Target, a metal-binding protein from Rhodoferax sp. (possibly one domain of it): MRFILLLALWLVVGSLGHTTETQDTPTISLYAPRQCQPCADWAAQLAAAGYMLDWQEKEPAALRKIERWLNVPSGYESLHIARVKGYFLAGPIPMPAIQRLITEKPSARGLVRAEGGTIHLVGHDGRVVATPWP
Starting binder, a nanobody of 118 residues: QVQLQESGGGLVQAGGSLRLSCAASGTISSIVNTGWYRQAPGKERELVAGINLLGRLRYADSVKSRFTISRDNAKNTVYLQMNSLKPEDTAVYYCAAFDLRGFPTYYWGQGTQVTVSS

Modelled complex:
């Protein structure tokens, strides 16, 4: 009897689960140099996580200009930079940090990778928040 | 080695509808995004609608609720249904596919003209 009831609950859930819904997924604009395998590897992780990618090839000097335009703090110059939902992502930001950023929507400019590999918010005043962004 | 061919463009009255098709040929096993871009004279090319590998969708704010992207995997074809067309929708519409084989590469179709008259 308990086993049959568990089976019936599974069947009912399975019967209600169906149909793909239309979703408006975030677009990540990625600025990267030519022939950058670490950039491509990170882009593949973004694609696997379900983001829409807008890849823009840039010369290194143009990347520095984009970093200045986005107000990425000095000392956080990166091989690639990205934008999502009004935030910058400076360098290879891990997927959990991006997912949290999208979900929580903090008041900030973006994310940087600090020495030692920890991820940090950058406030609108341009300061790197000392507490890591998990 | 992906070739994209658009069809379905043309002249239409404001408020009307068009359906664009994008047929893909060649090797598509590593394509992570497909979608529609448009370029009006004197403007930059912009994303109109996209669909990723997982079937997730993205629309430009200016076309949301009026345009619908869909995909037929059996025919390797992506569609853009455009309803309630406005003169501001006048542009060349391009199909694009984003490929991560080797280095990231966009493949583009040759474009199809959409003209919306008042």
């Amino acid at each position: 009897m308990r086993f049959i009831l568990l089976l019936a609950l599974w069947l009912v859930v399975g019967s209600l689960g169906h149909t793909t819904e239309t979703q408006d997924t975030p677009t990540i604009s990625l600025y990267a140099p030519r022939q950058c395998q670490p950039c491509a590897d990170w882009a593949a992780q973004l694609a696997a996580a379900g983001y829409m990618l807008d890849w823009q090839e840039k010369e290194p000097a143009a990347l520095r200009k984009i970093e200045r335009w986005l107000n990425v703090p000095s000392g956080y110059e990166s091989l690639h930079i990205a934008r999502v939902k009004g935030y910058f992502l400076a360098g290879p930001i891990p997927m959990p940090a991006i997912q949290r950023l999208i979900t929580e929507k903090p008041s900030a400019r973006g994310l940087v990778r600090a020495e030692g590999g920890t991820i940090h918010l950058v406030g609108h005043d341009g300061r790197v928040v000392a507490t890591p962004w998990p | 080695q992906v070739q994209l061919q658009e069809s379905g463009g043309g002249l239409v009255q404001a408020g009307g509808s068009l359906r664009l098709s994008c047929a893909a040929s060649g090797t598509i096993s590593s394509i992570v995004n497909t979608g529609w871009y448009r370029q009006a004279p004197g403007k930059e090319r912009e994303l109109v609608a996209g669909i990723n590998l997982l079937g997730r969708l993205r629309y430009a704010d200016s076309v949301k609720s009026r345009f619908t992207i869909s995909r037929d995997n059996a025919k390797n074809t992506v569609y853009l249904q455009m309803n309630s067309l406005k003169p501001e929708d006048t542009a060349v519409y391009y199909c694009a596919a984003f490929d991560l084989r080797g280095f990231p590469t966009y493949y583009w179709g040759q474009g199809t003209q959409v003209t919306v008259s008042s």

Everything below, structures and outcomes alike, was computed; nobody measured binding, so read each effect as a prediction.

Numbering simply runs along each chain as shown, so the nanobody positions won't match the usual antibody schemes. The site on the target combined a strand, Met52 to Trp55, with the neighboring Gly50 and Tyr51, a loop around Gln23 to Thr25, and a helical patch that included Ala40, Ala43, Ala44 and Ala47 to Ala49. Much of that surface is greasy, with exposed backbone along the strand and an acidic residue, Asp24, at one side. All three CDRs of the nanobody faced it. Each mutant was built on the best design so far, which I'll call the baseline.

Mutant 1: p.Arg58Lys

Following p.Arg58Lys, this binder was predicted to bind the target more strongly, by a plain margin. Position 58 is in CDR2. The starting design had no reliable modelled placement on the target, so there were no old contacts to compare. In the mutant, the binder's Lys58 lay against the target's Met52. Lysine keeps the positive charge of arginine on a slimmer side chain, and its long hydrocarbon stretch probably suits a greasy neighbor like methionine. The mutation was kept, and this became the baseline.

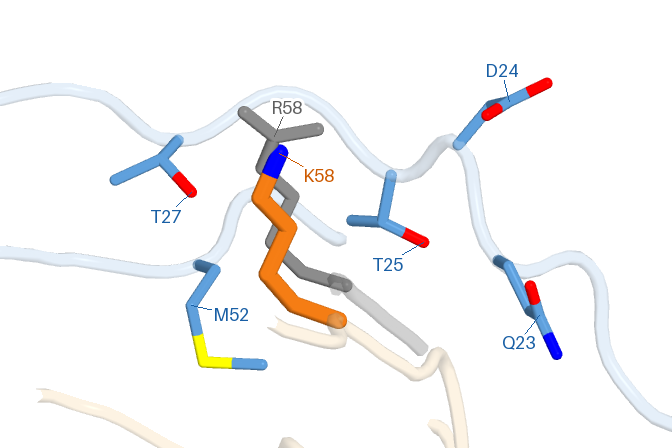
Close-up of p.Arg58Lys, with the old side chain in gray, the new one in orange and the target's Gln23, Asp24, Thr25, Thr27 and Met52 in blue. These views use one predicted model apiece and draw its polar contacts as dashes; the text goes by what most predictions agree on, which may be fewer bonds.

Mutant 2: p.Asn33Gln

The p.Asn33Gln substitution was predicted to enhance affinity for the target, and by a large margin. In the baseline, Asn33 in CDR1 touched the target's Met52 and its side chain hydrogen-bonded to the backbone of Leu53. Gln33 did both and also made contact with the side of Leu53. Glutamine has the same amide group on a chain one carbon longer, which likely explains the extra reach without loss of the hydrogen bond. Gln33 joined Lys58 in the new baseline.

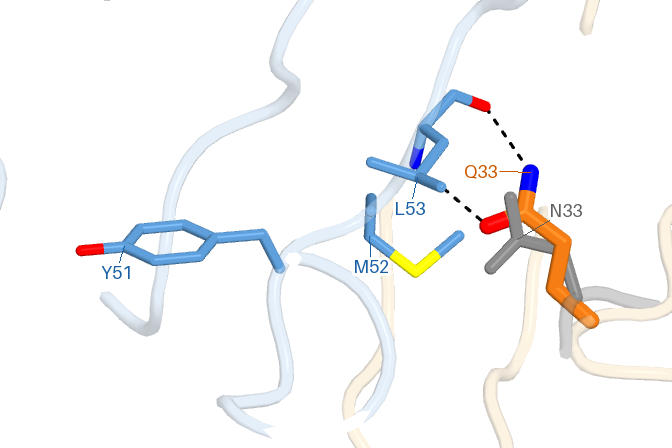
Close-up of p.Asn33Gln beside the target's Tyr51, Met52 and Leu53.

Mutant 3: p.Phe98Trp

p.Phe98Trp / the target: predicted to be unfavorable, strongly so. In the baseline, Phe98 in CDR3 sat against the target's Leu53 and Trp55. With Trp98 the model no longer gave a dependable placement, so there are no new contacts to read. Tryptophan is also aromatic but bulkier, and the likeliest reading is that the space here did not accommodate the extra size. The baseline kept Phe98.

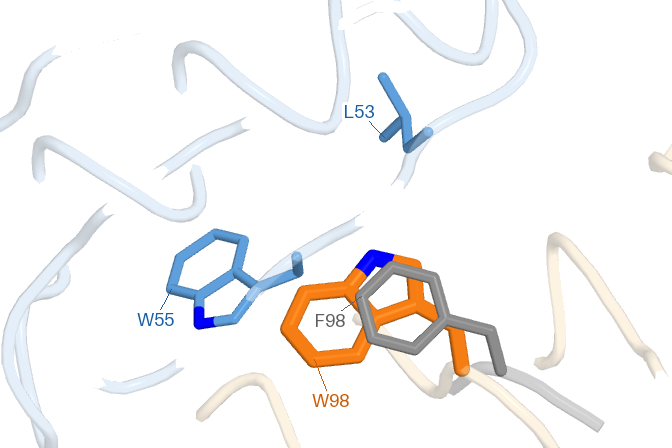
Close-up of p.Phe98Trp beside the target's Leu53 and Trp55.

Mutant 4: p.Asn52Gly

Following p.Asn52Gly, this binder was predicted to bind the target much more weakly. Asn52, in CDR2, had used its side chain to hydrogen-bond to the backbone of the target's Gly50 while resting against Met52. Glycine has no side chain to do either, and Gly52 only grazed Met52. A second hydrogen bond, from the binder's Tyr106 to the backbone of Trp55, also disappeared from the model. Losing the polar side chain is probably the root of it, though the loss at Tyr106 may have added to the damage. Asn52 stayed in the baseline.

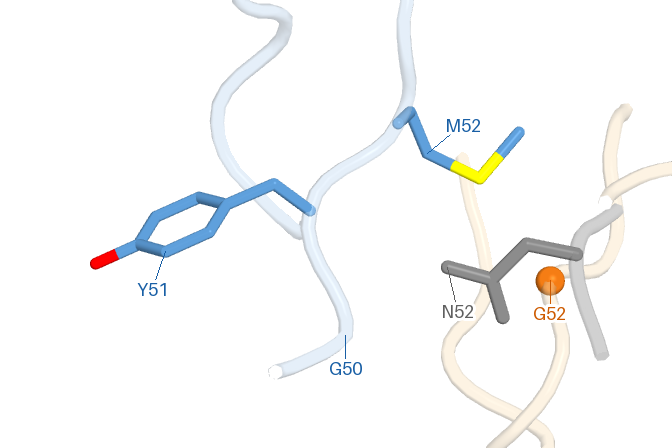
Close-up of p.Asn52Gly beside the target's Gly50, Tyr51 and Met52.

Mutant 5: p.Leu54Ser

The p.Leu54Ser substitution was predicted to reduce affinity for the target, by a plain margin. Leu54 is in CDR2 and had been pressed against the target's Gly50. Ser54 made only slight contact there, and the nearby Arg56 of the binder lost its hydrogen bond to the backbone of Ala49. Serine is smaller and more polar than leucine, so it probably gave up hydrophobic contact without finding a polar partner in return. The baseline was unchanged.

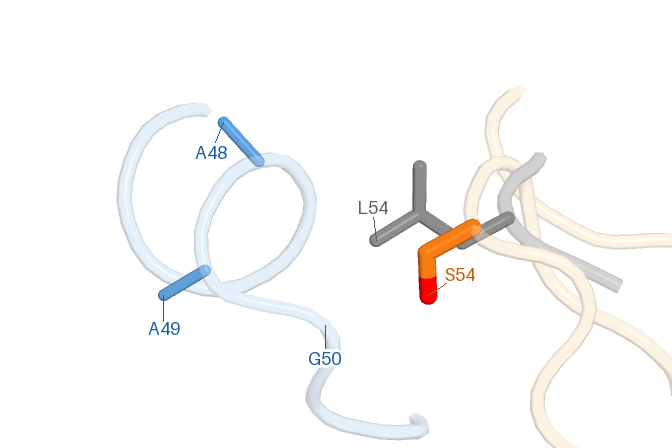
Close-up of p.Leu54Ser beside the target's Ala48, Ala49 and Gly50.

Mutant 6: p.Gln33Asn, p.Leu54Ala and p.Phe98Leu

p.Gln33Asn with p.Leu54Ala and p.Phe98Leu / the target: predicted to be strongly unfavorable. Asn33 kept its hydrogen bond to the backbone of Leu53 but lost the contact with that residue's side, undoing what Gln33 had added. Ala54 had no lasting contact, where Leu54 had touched Gly50. Leu98 still reached both Leu53 and Trp55, as Phe98 had. The whole binder also moved on the target. The two shortened side chains plausibly contributed, but three mutations came together and the result can't be divided between them. None was carried forward.

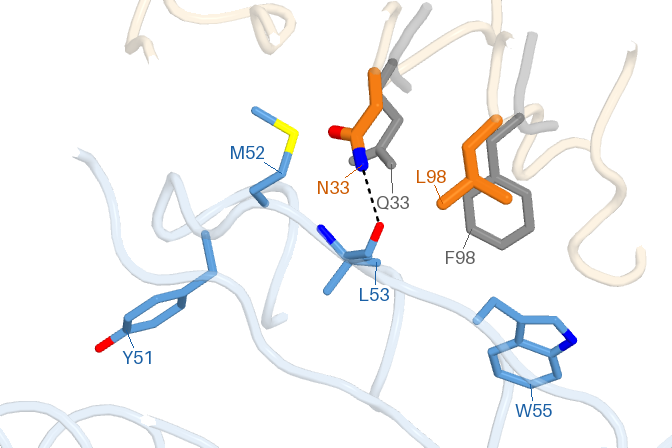
Close-up of p.Gln33Asn and p.Phe98Leu beside the target's Tyr51, Met52, Leu53 and Trp55.

Mutant 7: p.Gly50Ala, p.Leu54Arg and p.Tyr106Leu

Following p.Gly50Ala, p.Leu54Arg and p.Tyr106Leu, this binder was predicted to bind the target much more weakly. The binder's residue 50, in CDR2, just skimmed Met52 either way. Arg54 still touched the target's Gly50 and gained a hydrogen bond to the backbone of Ala48. In CDR3, Tyr106 had hydrogen-bonded to the backbone of Trp55 and lain against its ring; Leu106 did neither. Arg56 lost its hydrogen bond to Ala49 as well. Leucine cannot hydrogen-bond through its side chain, so the change at 106 is a reasonable suspect, but this mutant alone can't prove it. The baseline stood.

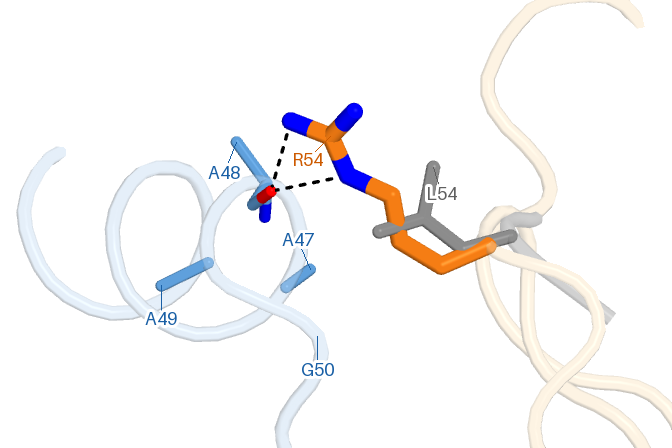
Close-up of p.Leu54Arg beside the target's Ala47, Ala48, Ala49 and Gly50.

Mutant 8: p.Leu54Lys, p.Arg56Leu and p.Leu100Lys

The combined p.Leu54Lys, p.Arg56Leu and p.Leu100Lys substitution was predicted to reduce affinity for the target, by a plain margin. Lys54 gained a hydrogen bond to the backbone of Ala48 but gave up the contact with Gly50. Arg56 had touched Thr25 and Gly50 and hydrogen-bonded to the backbone of Ala49; Leu56 made only faint contacts. Leu100, in CDR3, had nestled against Ala43 and Ala44, whereas Lys100 barely met the helix. The binder shifted, swapping several other contacts. A charged lysine facing alanines is probably a poor match, but the three effects can't be separated. The baseline carried on as before.

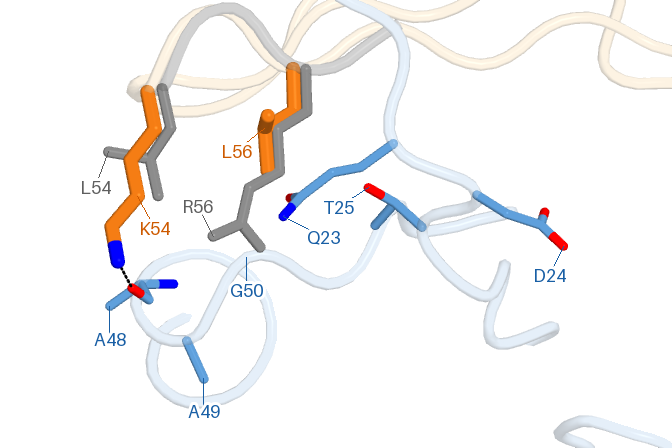
Close-up of p.Arg56Leu and p.Leu54Lys beside the target's Gln23, Asp24, Thr25, Ala48, Ala49 and Gly50.

Mutant 9: p.Ile28Thr, p.Ser30Gly and p.Leu57Thr

p.Ile28Thr with p.Ser30Gly and p.Leu57Thr / the target: predicted to be favorable, by a plain margin. Positions 28 and 30, in CDR1, had no lasting contact with the target before or after. Position 57, in CDR2, had none as leucine, but as threonine it formed a backbone-to-backbone hydrogen bond with the target's Thr25. That new bond may account for some of the gain, though the mutations were never tested apart. All three entered the baseline, alongside Lys58 and Gln33.

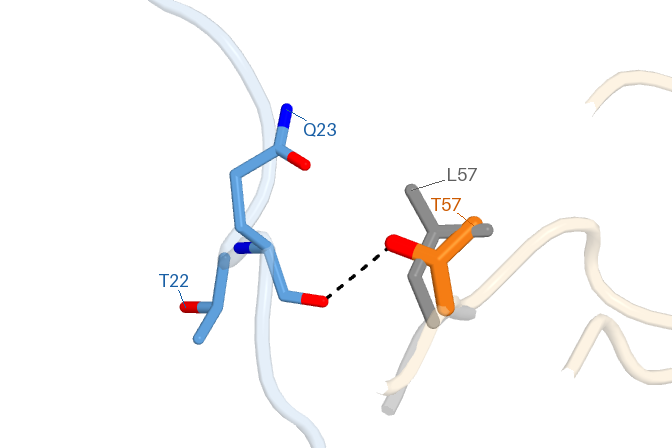
Close-up of p.Leu57Thr beside the target's Thr22 and Gln23.

Mutant 10: p.Tyr106Gly

Following p.Tyr106Gly, this binder was predicted to bind the target much more weakly. Here position 106 was tested alone. The hydrogen bond to the backbone of Trp55 and the contact with its ring both vanished, and Gly106 had no steady contact. The binder shifted: Phe103 moved onto Trp55, while Phe98 lost Leu53. Removing the whole aromatic side chain probably left a gap that the rearrangement didn't make good. Tyr106 was retained.

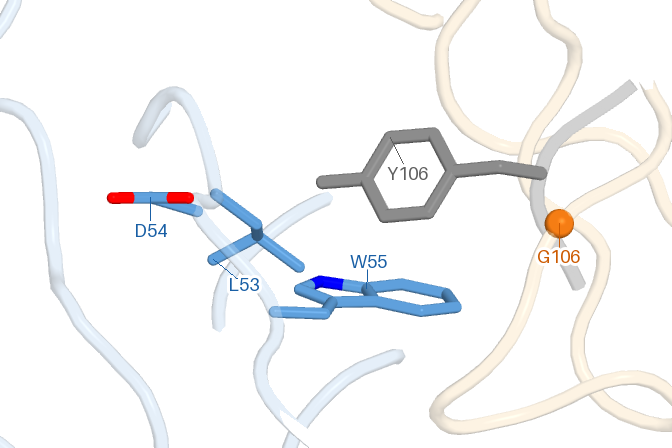
Close-up of p.Tyr106Gly beside the target's Leu53, Asp54 and Trp55.

Mutant 11: p.Tyr106Ile

The p.Tyr106Ile substitution was predicted to reduce affinity for the target, by a plain margin. Ile106 still rested against Trp55, but the hydrogen bond to that residue's backbone was gone. Isoleucine is hydrophobic with no polar group on its side chain, so it likely met only half of what tyrosine had been doing. The baseline again kept Tyr106.

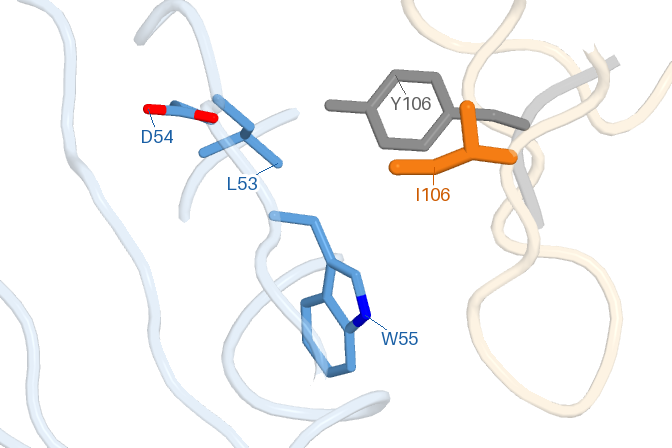
Close-up of p.Tyr106Ile beside the target's Leu53, Asp54 and Trp55.

Mutant 12: p.Ile51Val, p.Gly55Glu and p.Phe103Tyr

p.Ile51Val with p.Gly55Glu and p.Phe103Tyr / the target: no real effect predicted. In CDR2, residue 51 brushed Met52 before and after, and residue 55 had no lasting contact either way. In CDR3, Phe103 had lain against Gln35; Tyr103 added Cys36 and hydrogen bonds to Glu57 and to the backbone of Pro33 and Gln35. Lys58 also gained a salt bridge with Asp24. The contacts don't explain why so many additions brought no predicted benefit. The baseline was left alone.

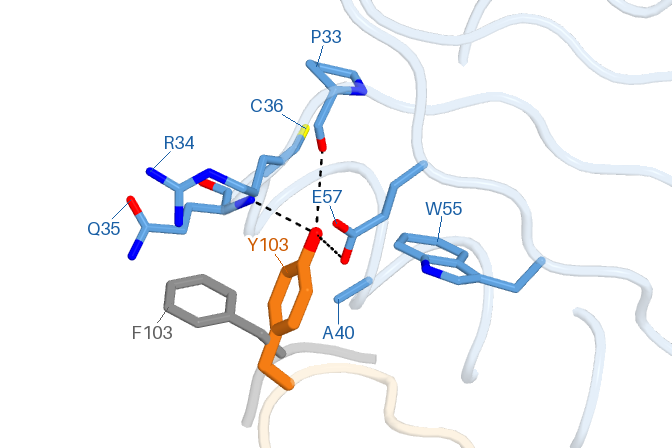
Close-up of p.Phe103Tyr beside the target's Pro33, Arg34, Gln35, Cys36, Ala40, Trp55 and Glu57.

Mutant 13: p.Phe98Ile, p.Phe103Val and p.Tyr106Ile

Following p.Phe98Ile, p.Phe103Val and p.Tyr106Ile, this binder was predicted to bind the target much more weakly. Ile98 still touched Leu53 and Trp55, and Val103 still touched Gln35. Ile106 kept its contact with Trp55 but again lacked the hydrogen bond. Thr57 lost its backbone bond to Thr25, while Leu100 and Pro104 picked up new contacts. Three aromatic rings were lost at once, which may have thinned the CDR3 contact, but no single mutation can be blamed. The baseline did not change.

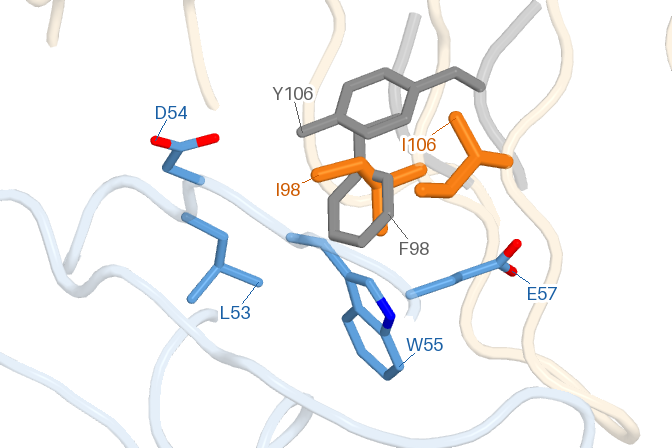
Close-up of p.Tyr106Ile and p.Phe98Ile beside the target's Leu53, Asp54, Trp55 and Glu57.

Mutant 14: p.Arg56Pro, p.Phe103Tyr and p.Tyr106Val

The combined p.Arg56Pro, p.Phe103Tyr and p.Tyr106Val substitution was predicted to reduce affinity for the target, and by a lot. Pro56 lost the hydrogen bond to Ala49 and kept only faint contacts. Tyr103 stayed against Gln35, and Val106 had no steady contact with Trp55. Asn52 exchanged its usual partners for the backbones of Ala47 and Tyr51. Proline and valine can't supply the side-chain hydrogen bonds that arginine and tyrosine had made, which probably mattered, in shares that can't be told. The baseline remained in place.

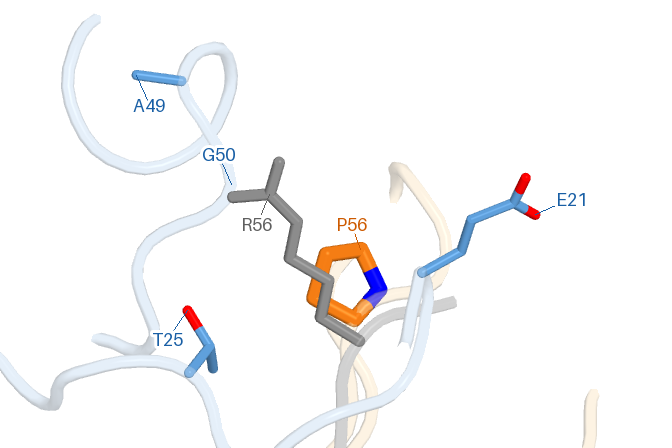
Close-up of p.Arg56Pro beside the target's Glu21, Thr25, Ala49 and Gly50.

Mutant 15: p.Phe103Tyr

p.Phe103Tyr / the target: no real effect predicted. On its own, Tyr103 touched Arg34 as well as Gln35, and hydrogen-bonded to Glu57 and to the backbone of Gln35. Phe103 had only the contact with Gln35. Tyrosine is phenylalanine plus a hydroxyl, so the ring was kept; perhaps the new polar contacts merely offset the cost of stripping water from those groups. Phe103 stayed in the baseline.

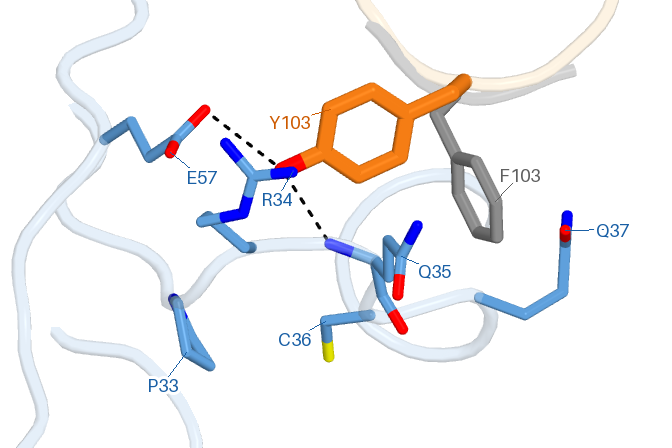
Close-up of p.Phe103Tyr beside the target's Pro33, Arg34, Gln35, Cys36, Gln37 and Glu57.

Mutant 16: p.Leu100Ile

Following p.Leu100Ile, this binder was predicted to bind the target about as strongly as before. Ile100 lay against Ala43 and Ala44 just as Leu100 had, and Phe103 gained contacts with Cys36 and Gln37. The two side chains are equally greasy and of the same size, which probably explains the tie. The baseline kept Leu100.

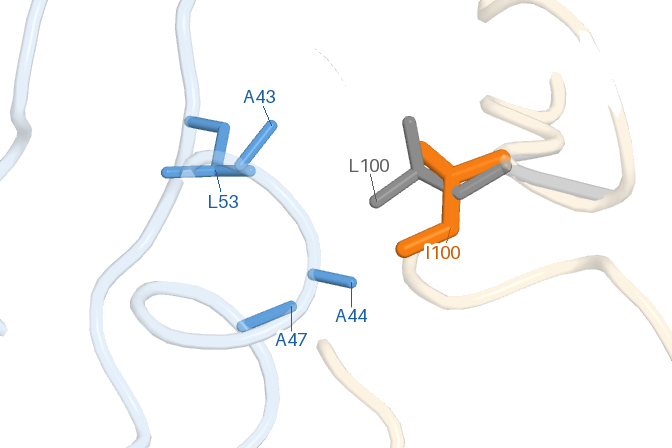
Close-up of p.Leu100Ile beside the target's Ala43, Ala44, Ala47 and Leu53.

The final design

The best design overall was mutant 9, which carries p.Arg58Lys, p.Asn33Gln, p.Ile28Thr, p.Ser30Gly and p.Leu57Thr. It was predicted to bind far more strongly than the start, with moderate confidence in its modelled interface.

Final binder: QVQLQESGGGLVQAGGSLRLSCAASGTTSGIVQTGWYRQAPGKERELVAGINLLGRTKYADSVKSRFTISRDNAKNTVYLQMNSLKPEDTAVYYCAAFDLRGFPTYYWGQGTQVTVSS

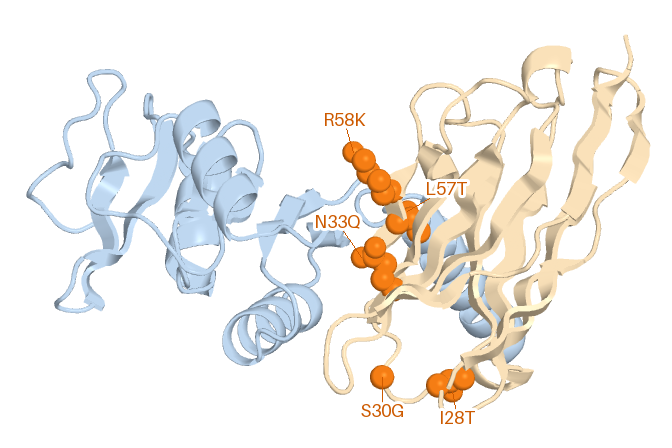
The whole final complex, with the target in pale blue, the binder in pale orange and the side chains that differ from the start as orange spheres.

What this target wants from a binder

The predictions favor a binder that covers the greasy patches and also hydrogen-bonds to the exposed backbone. Tyr106 shows this best: it needs both its ring against Trp55 and its hydrogen bond to that residue's backbone. Glycine and isoleucine each did worse there alone, and leucine and valine appeared only in losing combinations.

At position 33, a side-chain amide with glutamine's length is favored over asparagine. Asn52 should stay, since glycine cost a great deal. Position 54 favors leucine against Gly50; serine was worse alone, and alanine, arginine and lysine all sat in losing groups. Arg56 looks useful for its bond to Ala49, but its replacements were never tested alone. Lys58 is favored over arginine, and Thr57 is a promising but unisolated choice.

In CDR3, Phe98 is the safe option: tryptophan was much worse, while leucine and isoleucine were tried only in company. Position 100 wants a greasy side chain, leucine or isoleucine, against the helix's alanines, and lysine there is doubtful. Position 103 accepts phenylalanine or tyrosine equally. Above all, avoid trimming side chains that hydrogen-bond to the target's backbone, and don't assume that extra modelled contacts will mean tighter predicted binding.